Interviewer: Let's begin with the surface the binder covers. The target is the YlxR domain-containing protein, from Bacteria, and the covered face combines a helix, a strand and some nearby loops. Here are the two starting chains.
Target sequence: MGAEQRQIPARTCVLCRNRRQKDVLFRIVRTPEGDIVFDKTGKLNGRGAYVCRDDGCWDDDVYRGKLQAALKIEIDDSTFKLLYRSINSVIDE
Starting binder: FLEALRKLLAQGFKDSEEAYREIYEALAKLRKNGRARKYYIYFEYYVSPDASVSAFKAFLRMIIEDEQ

The predicted pose of the binder on its target:
């Protein structure tokens, strides 16, 4: 269905299963082109999953497997690391 | 594709405009390469043209370290 825009609905991080408001979660999207990106604006088309940026969530192959299942696409290690970096904005100085 | 990026890192950049342009051009040539495409997408979406030369060099090092 279409996105809700008035409210800040709660979502569950697919990695750690904590329920948080959407504004503290990060949407990871599998675009129709097959790219896996952090959806900074929330407006990219595609299958999405919400994640938090707790270091414990991103430091484990189990969590990569959970993201793969949520997006229904294989995610290699370098892609998983790049997603974490994009959420932390290490390069976006 | 790593060899091209290593050459860019070794050459260095005079300013951030040059760094942005050179990295973008190199990644754009690789946008259909299955292993490199994610870095083109990342660069286009998240890397600010106003980032420092140090940040651009860190970006190149990240790619090389993650893919070697």
């Amino acid at each position: 269905m279409g996105a809700e825009q008035r409210q800040i609905p709660a979502r569950t991080c697919v990695l750690c299963r904590n329920r948080r408001q959407k504004d503290v979660l990060f949407r990871i999207v599998r675009t129709p082109e097959g790219d896996i990106v952090f959806d900074k604006t929330g407006k990219l088309n595609g299958r999405g999953a919400y994640v938090c940026r707790d270091d414990g969530c991103w430091d484990d192959d189990v969590y990569r497997g959970k993201l793969q299942a949520a997006l229904k696409i294989e995610i290699d290690d370098s892609t998983f690391k790049l997603l974490y970096r994009s959420i932390n904005s290490v390069i976006d100085e | 594709f790593l060899e091209a990026l290593r050459k860019l890192l070794a050459q260095g950049f005079k300013d951030s405009e040059e760094a942005y342009r050179e990295i973008y051009e190199a990644l754009a040539k690789l946008r259909k390469n299955g292993r490199a495409r994610k870095y083109y997408i990342y660069f286009e979406y998240y890397v600010s043209p106003d980032a420092s030369v140090s940040a651009f060099k860190a970006f190149l090092r990240m790619i090389i370290e993650d893919e070697q």
What holds them together at the outset?

Designer: Everything we discuss about structure and binding is computed, not measured in a laboratory. In the starting model, two binder helices do the work. On helix 3, R37 pairs with the target's D35, and K38 forms a salt bridge with D76, hydrogen-bonds to S78 and rests on T79 and L82. Y39 and Y42 also lie on L82, I41 sits on D35, Y45 covers V37, and Y46 hydrogen-bonds to the backbone of F38. On helix 4, F59 touches I91, M62 covers L82 and R85, D66 pairs with R85, and E67 hydrogen-bonds to S78. This design is the first incumbent; an edited version replaces it only if it ranks better.

Interviewer: The first step is on helix 4. Suppose someone swapped in M62I. Would that be an upgrade for binding?

Designer: No, a predicted downgrade, so the incumbent stays. M62 lies against the target's L82 and R85. The model gives no dependable placement for I62, so its contacts are unknown. Isoleucine is shorter than methionine, and may cover those two residues less well.

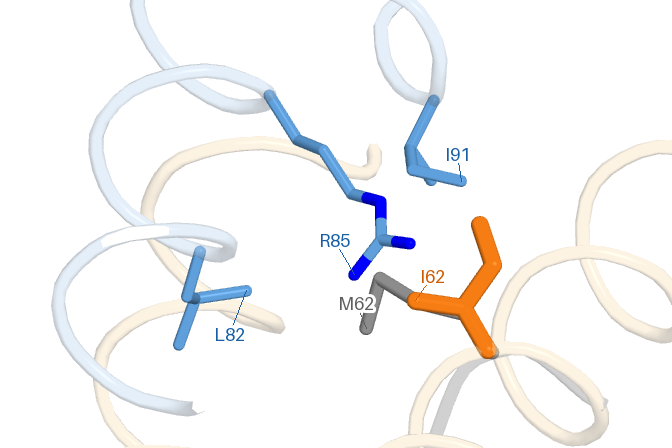
M62I laid onto the earlier design's pose, with the old side chain gray, the new one orange and the target's L82, R85 and I91 blue. Only one of the repeated predictions is pictured each time, with dashes for its possible hydrogen bonds; the description keeps to bonds found in a majority of the models.

Interviewer: Next, a loop position. Does A51Y strengthen how the binder holds onto the target?

Designer: No, binding is predicted to get weaker, and the incumbent is kept. A51 has no lasting contact with the target, and Y51 can't be placed reliably. The contacts don't explain this loss.

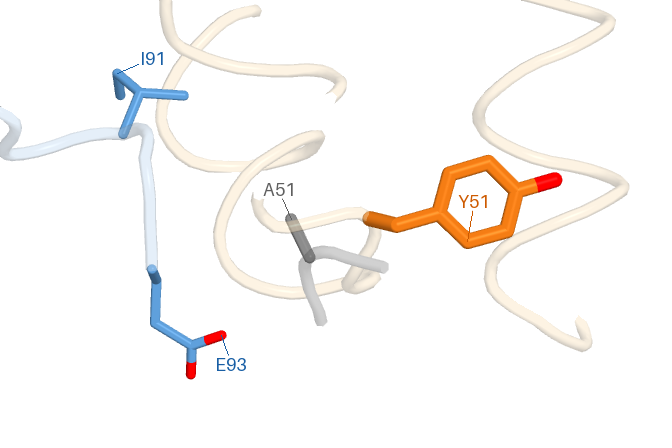
A51Y laid onto the earlier design's pose, near the target's I91 and E93.

Interviewer: This step pairs two edits, K38R on helix 3 and S48G in a loop. Is the pair a gain-of-affinity substitution?

Designer: No, the pair is predicted to reduce affinity; the incumbent holds. K38 bonds to D76 and S78 and covers T79 and L82, while S48 has no steady contact. Neither new residue gets a trustworthy position. Arginine keeps the positive charge, so charge alone doesn't account for the result, and the edits can't be judged separately.

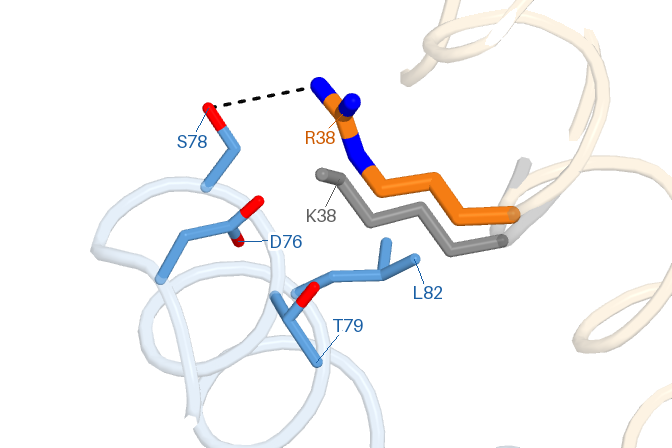
K38R beside the target's D76, S78, T79 and L82.

Interviewer: Now the far end of helix 4. Suppose someone swapped in D66E. Would that be an upgrade?

Designer: No, a downgrade by prediction, and D66 stays. It forms a salt bridge with the target's R85. Glutamate carries the same charge on a longer side chain, so the extra length may be what suits this spot poorly. The model is too unsure of E66 to show where it goes.

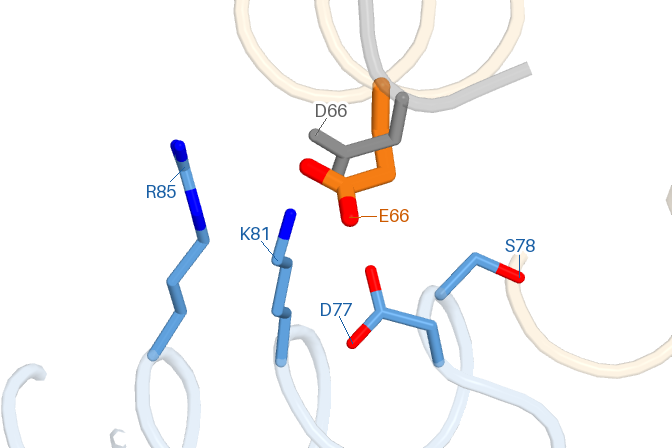
D66E beside the target's D77, S78, K81 and R85.

Interviewer: Back to helix 3. Does Y42W strengthen the binder's hold?

Designer: No, the predicted binding weakens, so the incumbent is unchanged. Y42 lies over the target's L82, S86 and I91. Tryptophan is also aromatic but larger, and its bulk may not fit there. No reliable arrangement emerges for W42.

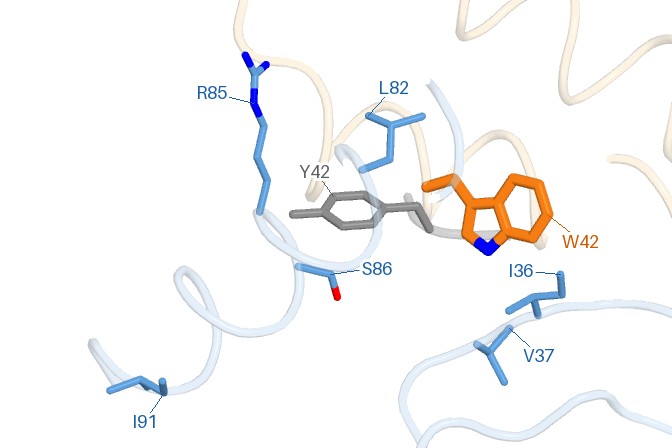
Y42W among the target's I36, V37, L82, R85, S86 and I91.

Interviewer: On helix 4, is F59Y a gain-of-affinity substitution?

Designer: No, it is expected to reduce affinity, and F59 remains. That phenylalanine rests on the target's I91, a greasy partner. Tyrosine adds a polar hydroxyl, which may be less welcome against it. The modelled position of Y59 is too uncertain to read.

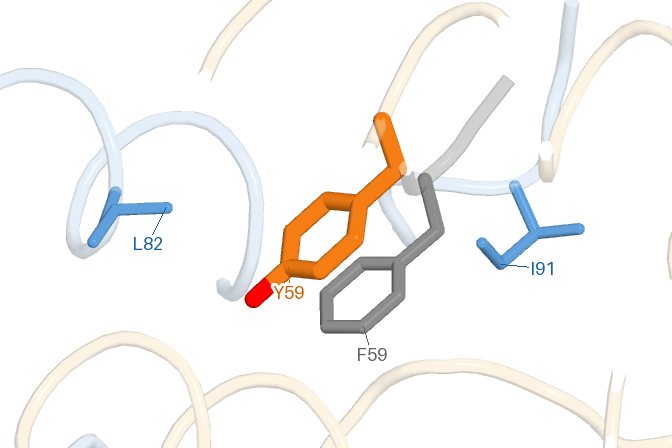
F59Y beside the target's L82 and I91.

Interviewer: Suppose someone swapped in V47H, in a loop, together with D66V on helix 4. Would that be an upgrade?

Designer: No, the pair is a predicted downgrade and is dropped. V47 only grazes the target's I91, whereas D66 holds R85 through a salt bridge. Valine has no charge to offer R85, which may contribute, but the two edits come together and neither can be blamed alone. Their new positions are unresolved.

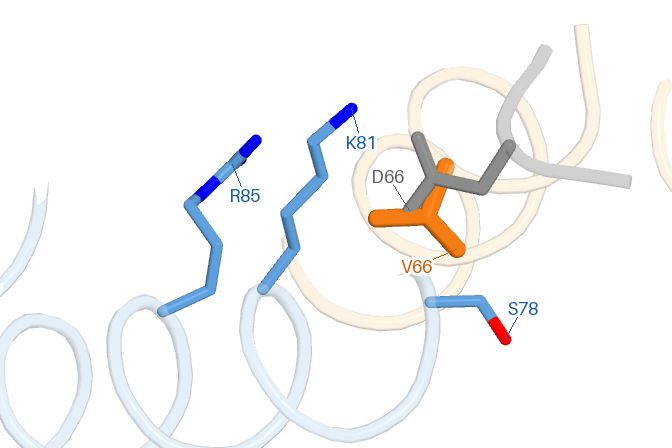
D66V beside the target's S78, K81 and R85.

Interviewer: Does Y46F, on helix 3, strengthen how the binder holds on?

Designer: No, binding is predicted to get weaker, and Y46 stays. Its side chain hydrogen-bonds to the backbone of the target's F38 and also covers F38, K40 and S86. Phenylalanine lacks the hydroxyl, so it can't make that bond, a likely reason for the loss. F46 itself has no firm modelled position.

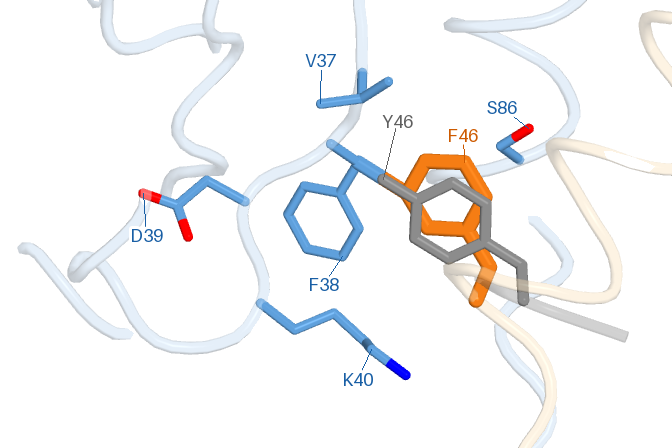
Y46F among the target's V37, F38, D39, K40 and S86.

Interviewer: Another pair: I41L on helix 3 and D66I on helix 4. Is this a gain-of-affinity substitution?

Designer: Yes, predicted affinity improves, and the pair becomes the new incumbent. I41 touches D35; L41 touches both D35 and V37. D66 gives up its salt bridge with R85, while I66 covers S78, K81 and L82. The binder's E65 now pairs with R85 instead, and R37 also lies against D35, though E67 loses its bond to S78. Added greasy contact may outweigh what is lost, but the edits share the credit.

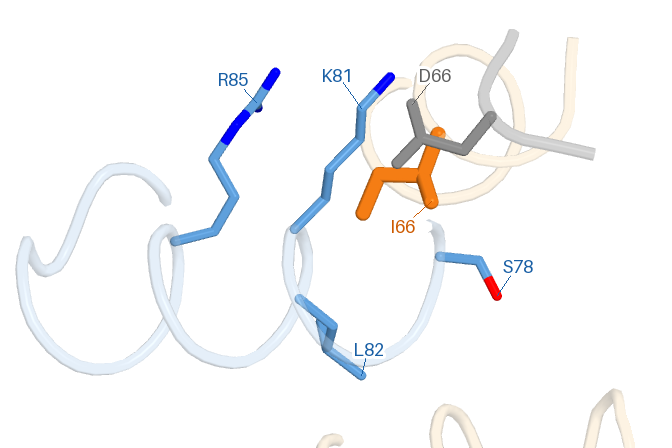
D66I beside the target's S78, K81, L82 and R85.

Interviewer: From that incumbent, suppose someone swapped in Y42A on helix 3 and A55K on helix 4. Would that be an upgrade?

Designer: Yes, a predicted upgrade, carried forward. In this incumbent Y42 rests on S86; A42 sits against L82 instead. A55 is only marginally close to D92, while K55 forms a salt bridge with E93. That new pairing of opposite charges may help, though the edits aren't tested apart.

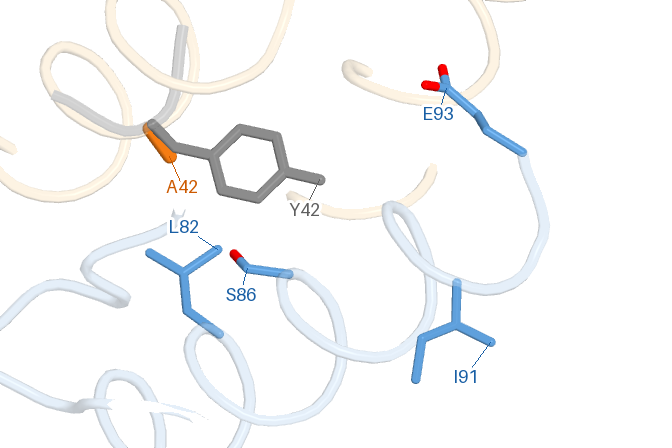
Y42A near the target's L82, S86, I91 and E93.

Interviewer: Does K38R together with I66L strengthen the hold?

Designer: No, binding is predicted to get much weaker, and the incumbent stands. K38 hydrogen-bonds to S78 and covers T79 and L82; I66 lies on S78, K81 and L82. Both replacements keep the general character of the originals, and neither is placed with confidence, so the contacts don't reveal which one hurts or why.

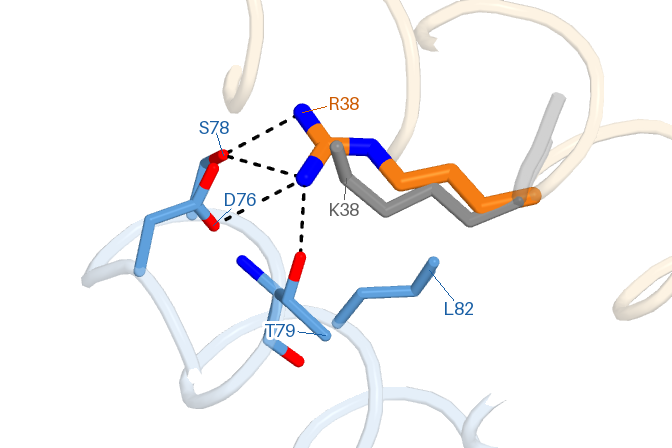
K38R beside the target's D76, S78, T79 and L82.

Interviewer: Two neighbours on helix 3 change here, L41I and A42I. Is that a gain-of-affinity substitution?

Designer: No, the pair is predicted to reduce affinity by a large margin, so L41 and A42 stay. L41 touches D35 and A42 touches L82. Isoleucine is bulkier than alanine, and crowding at 42 is one possible cause, but 41 changes too. The model finds no settled position for either.

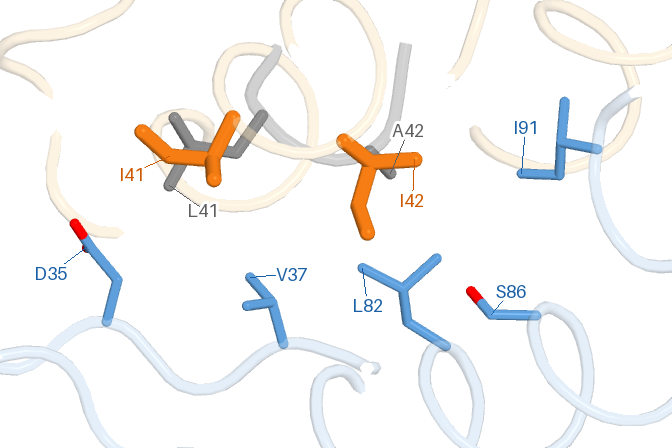
L41I and A42I among the target's D35, V37, L82, S86 and I91.

Interviewer: Suppose someone swapped in Y46N. Would that be an upgrade?

Designer: Yes, an upgrade as modelled, and N46 joins the incumbent. Y46 hydrogen-bonds to the backbone of F38 and covers F38 and S86. N46 loses S86, but its side chain keeps the bond to F38's backbone, and its own backbone gains one to K40. A smaller polar side chain that preserves the key bond may simply suit this place better.

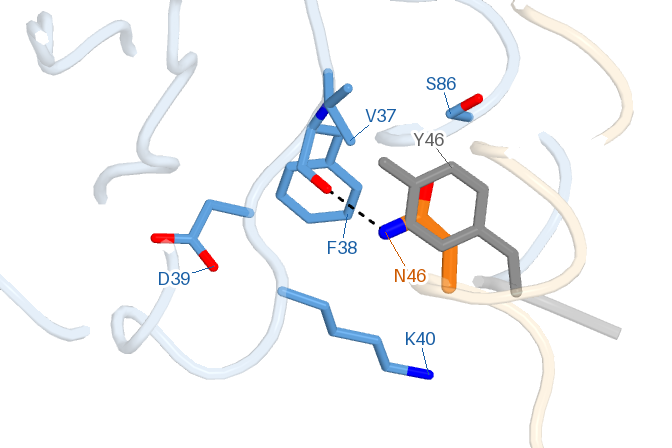
Y46N among the target's V37, F38, D39, K40 and S86.

Interviewer: On helix 4, does E65D strengthen how the binder holds on?

Designer: No, predicted binding stays roughly where it was, and E65 is kept. Either residue forms a salt bridge with the target's R85. The negative charge is the same, which probably explains the small effect.

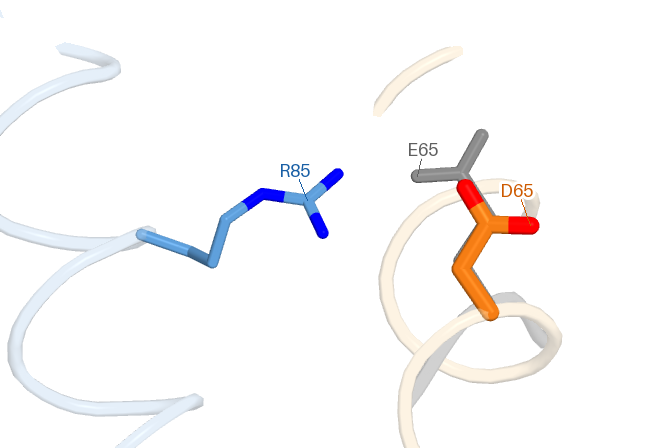
E65D beside the target's R85.

Interviewer: And E65D combined with I66V: is that a gain-of-affinity substitution?

Designer: No, affinity is predicted to be about the same, so neither edit is adopted. D65 still pairs with R85, and V66 covers the same S78, K81 and L82 as I66. Both swaps preserve charge or greasiness, which may be enough here.

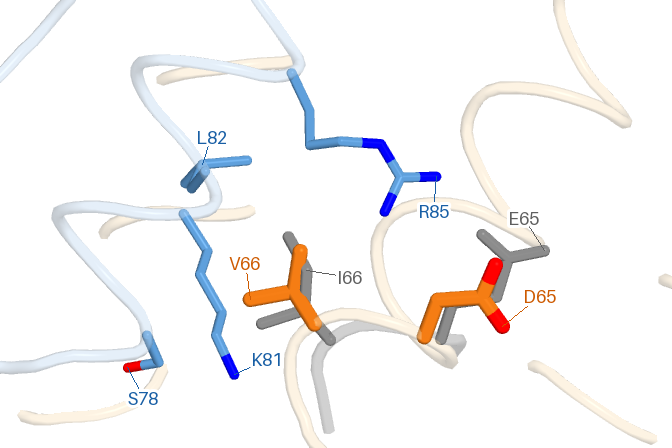
E65D and I66V beside the target's S78, K81, L82 and R85.

Interviewer: Suppose someone swapped in R31K on helix 2 and K38P on helix 3. Would that be an upgrade?

Designer: No, a predicted downgrade, and the incumbent remains. Position 31 has no steady contact before or after. K38 loses its hydrogen bond to S78, and P38 merely skims T79 and L82. Proline's side chain can't make that bond, so suspicion falls on K38P, though the edits aren't separated.

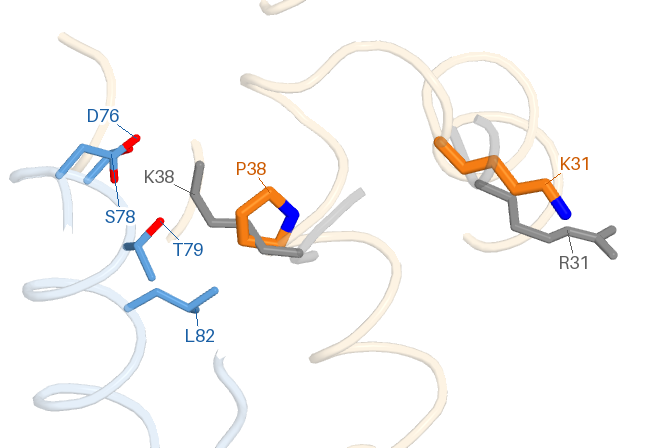
R31K and K38P, with the target's D76, S78, T79 and L82.

Interviewer: Still on helix 2, does E22R strengthen the hold?

Designer: No, binding is expected to stay about level, and E22 is retained. The edit reverses the charge, but neither residue steadily touches the target, which likely explains why little changes.

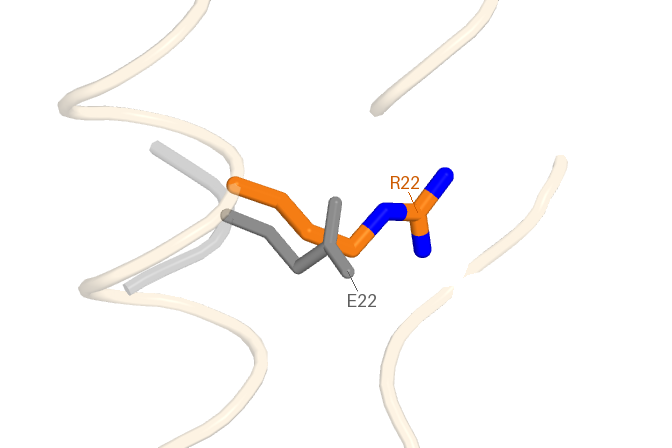
E22R, with no target residue close enough to be drawn.

Interviewer: At the very start of the chain, is F1M a gain-of-affinity substitution?

Designer: Yes, affinity is predicted to improve, and M1 enters the incumbent. Neither F1 nor M1 has a steady contact with the target. Elsewhere, K55 gains a hydrogen bond to the backbone of S89, but the contacts don't show how an edit at position 1 would bring that about.

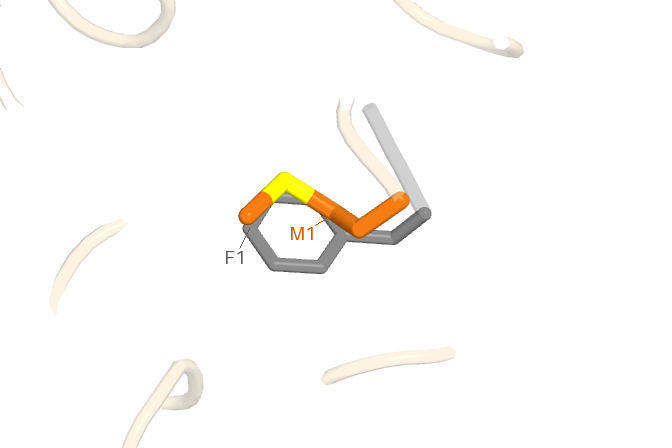
F1M, with no target residue close enough to be drawn.

Interviewer: Which design stands as the best overall?

Designer: The one carrying F1M, I41L, Y42A, Y46N, A55K and D66I. It is predicted to bind far better than the start, and its modelled interface is confident.
Best design: MLEALRKLLAQGFKDSEEAYREIYEALAKLRKNGRARKYYLAFEYNVSPDASVSKFKAFLRMIIEIEQ

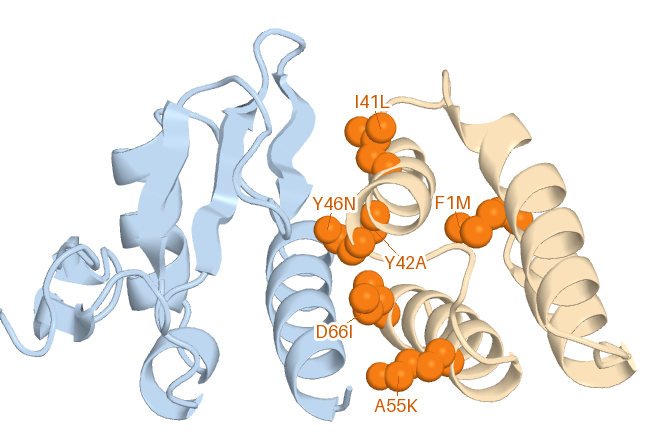
The whole final complex, with the target pale blue, the binder pale orange and the side chains that differ from the start shown as orange spheres.

Interviewer: So what does this target want from a binder?

Designer: The predictions favor a polar side chain at 46 that can reach the backbone of F38: asparagine ranks above tyrosine, and phenylalanine, which can't make the bond, ranks below it. They favor lysine at 38, over S78, T79 and L82; arginine and proline both lose there, though always alongside another edit.

Around L82, they favor methionine at 62 over isoleucine. A small alanine at 42 belongs to a winning pair, while tryptophan alone does worse and isoleucine fails in company. Leucine at 41, near D35 and V37, also rests on paired evidence. At 66, isoleucine works in the improved design and valine looks equivalent there, but the gain from aspartate comes with I41L.

For charge, the models favor an acid at 65 facing R85, either glutamate or aspartate, and a lysine at 55 facing E93, though that lysine arrives with Y42A. R37 against D35 and Y45 against V37 and L44 persist in the best design, but neither is varied.

What to avoid, on these predictions, is extra bulk at 42, a purely greasy side chain at 46, and the assumption that residues away from the interface are neutral. E22R changes little, yet A51Y hurts and F1M helps, and the contacts explain neither of those two.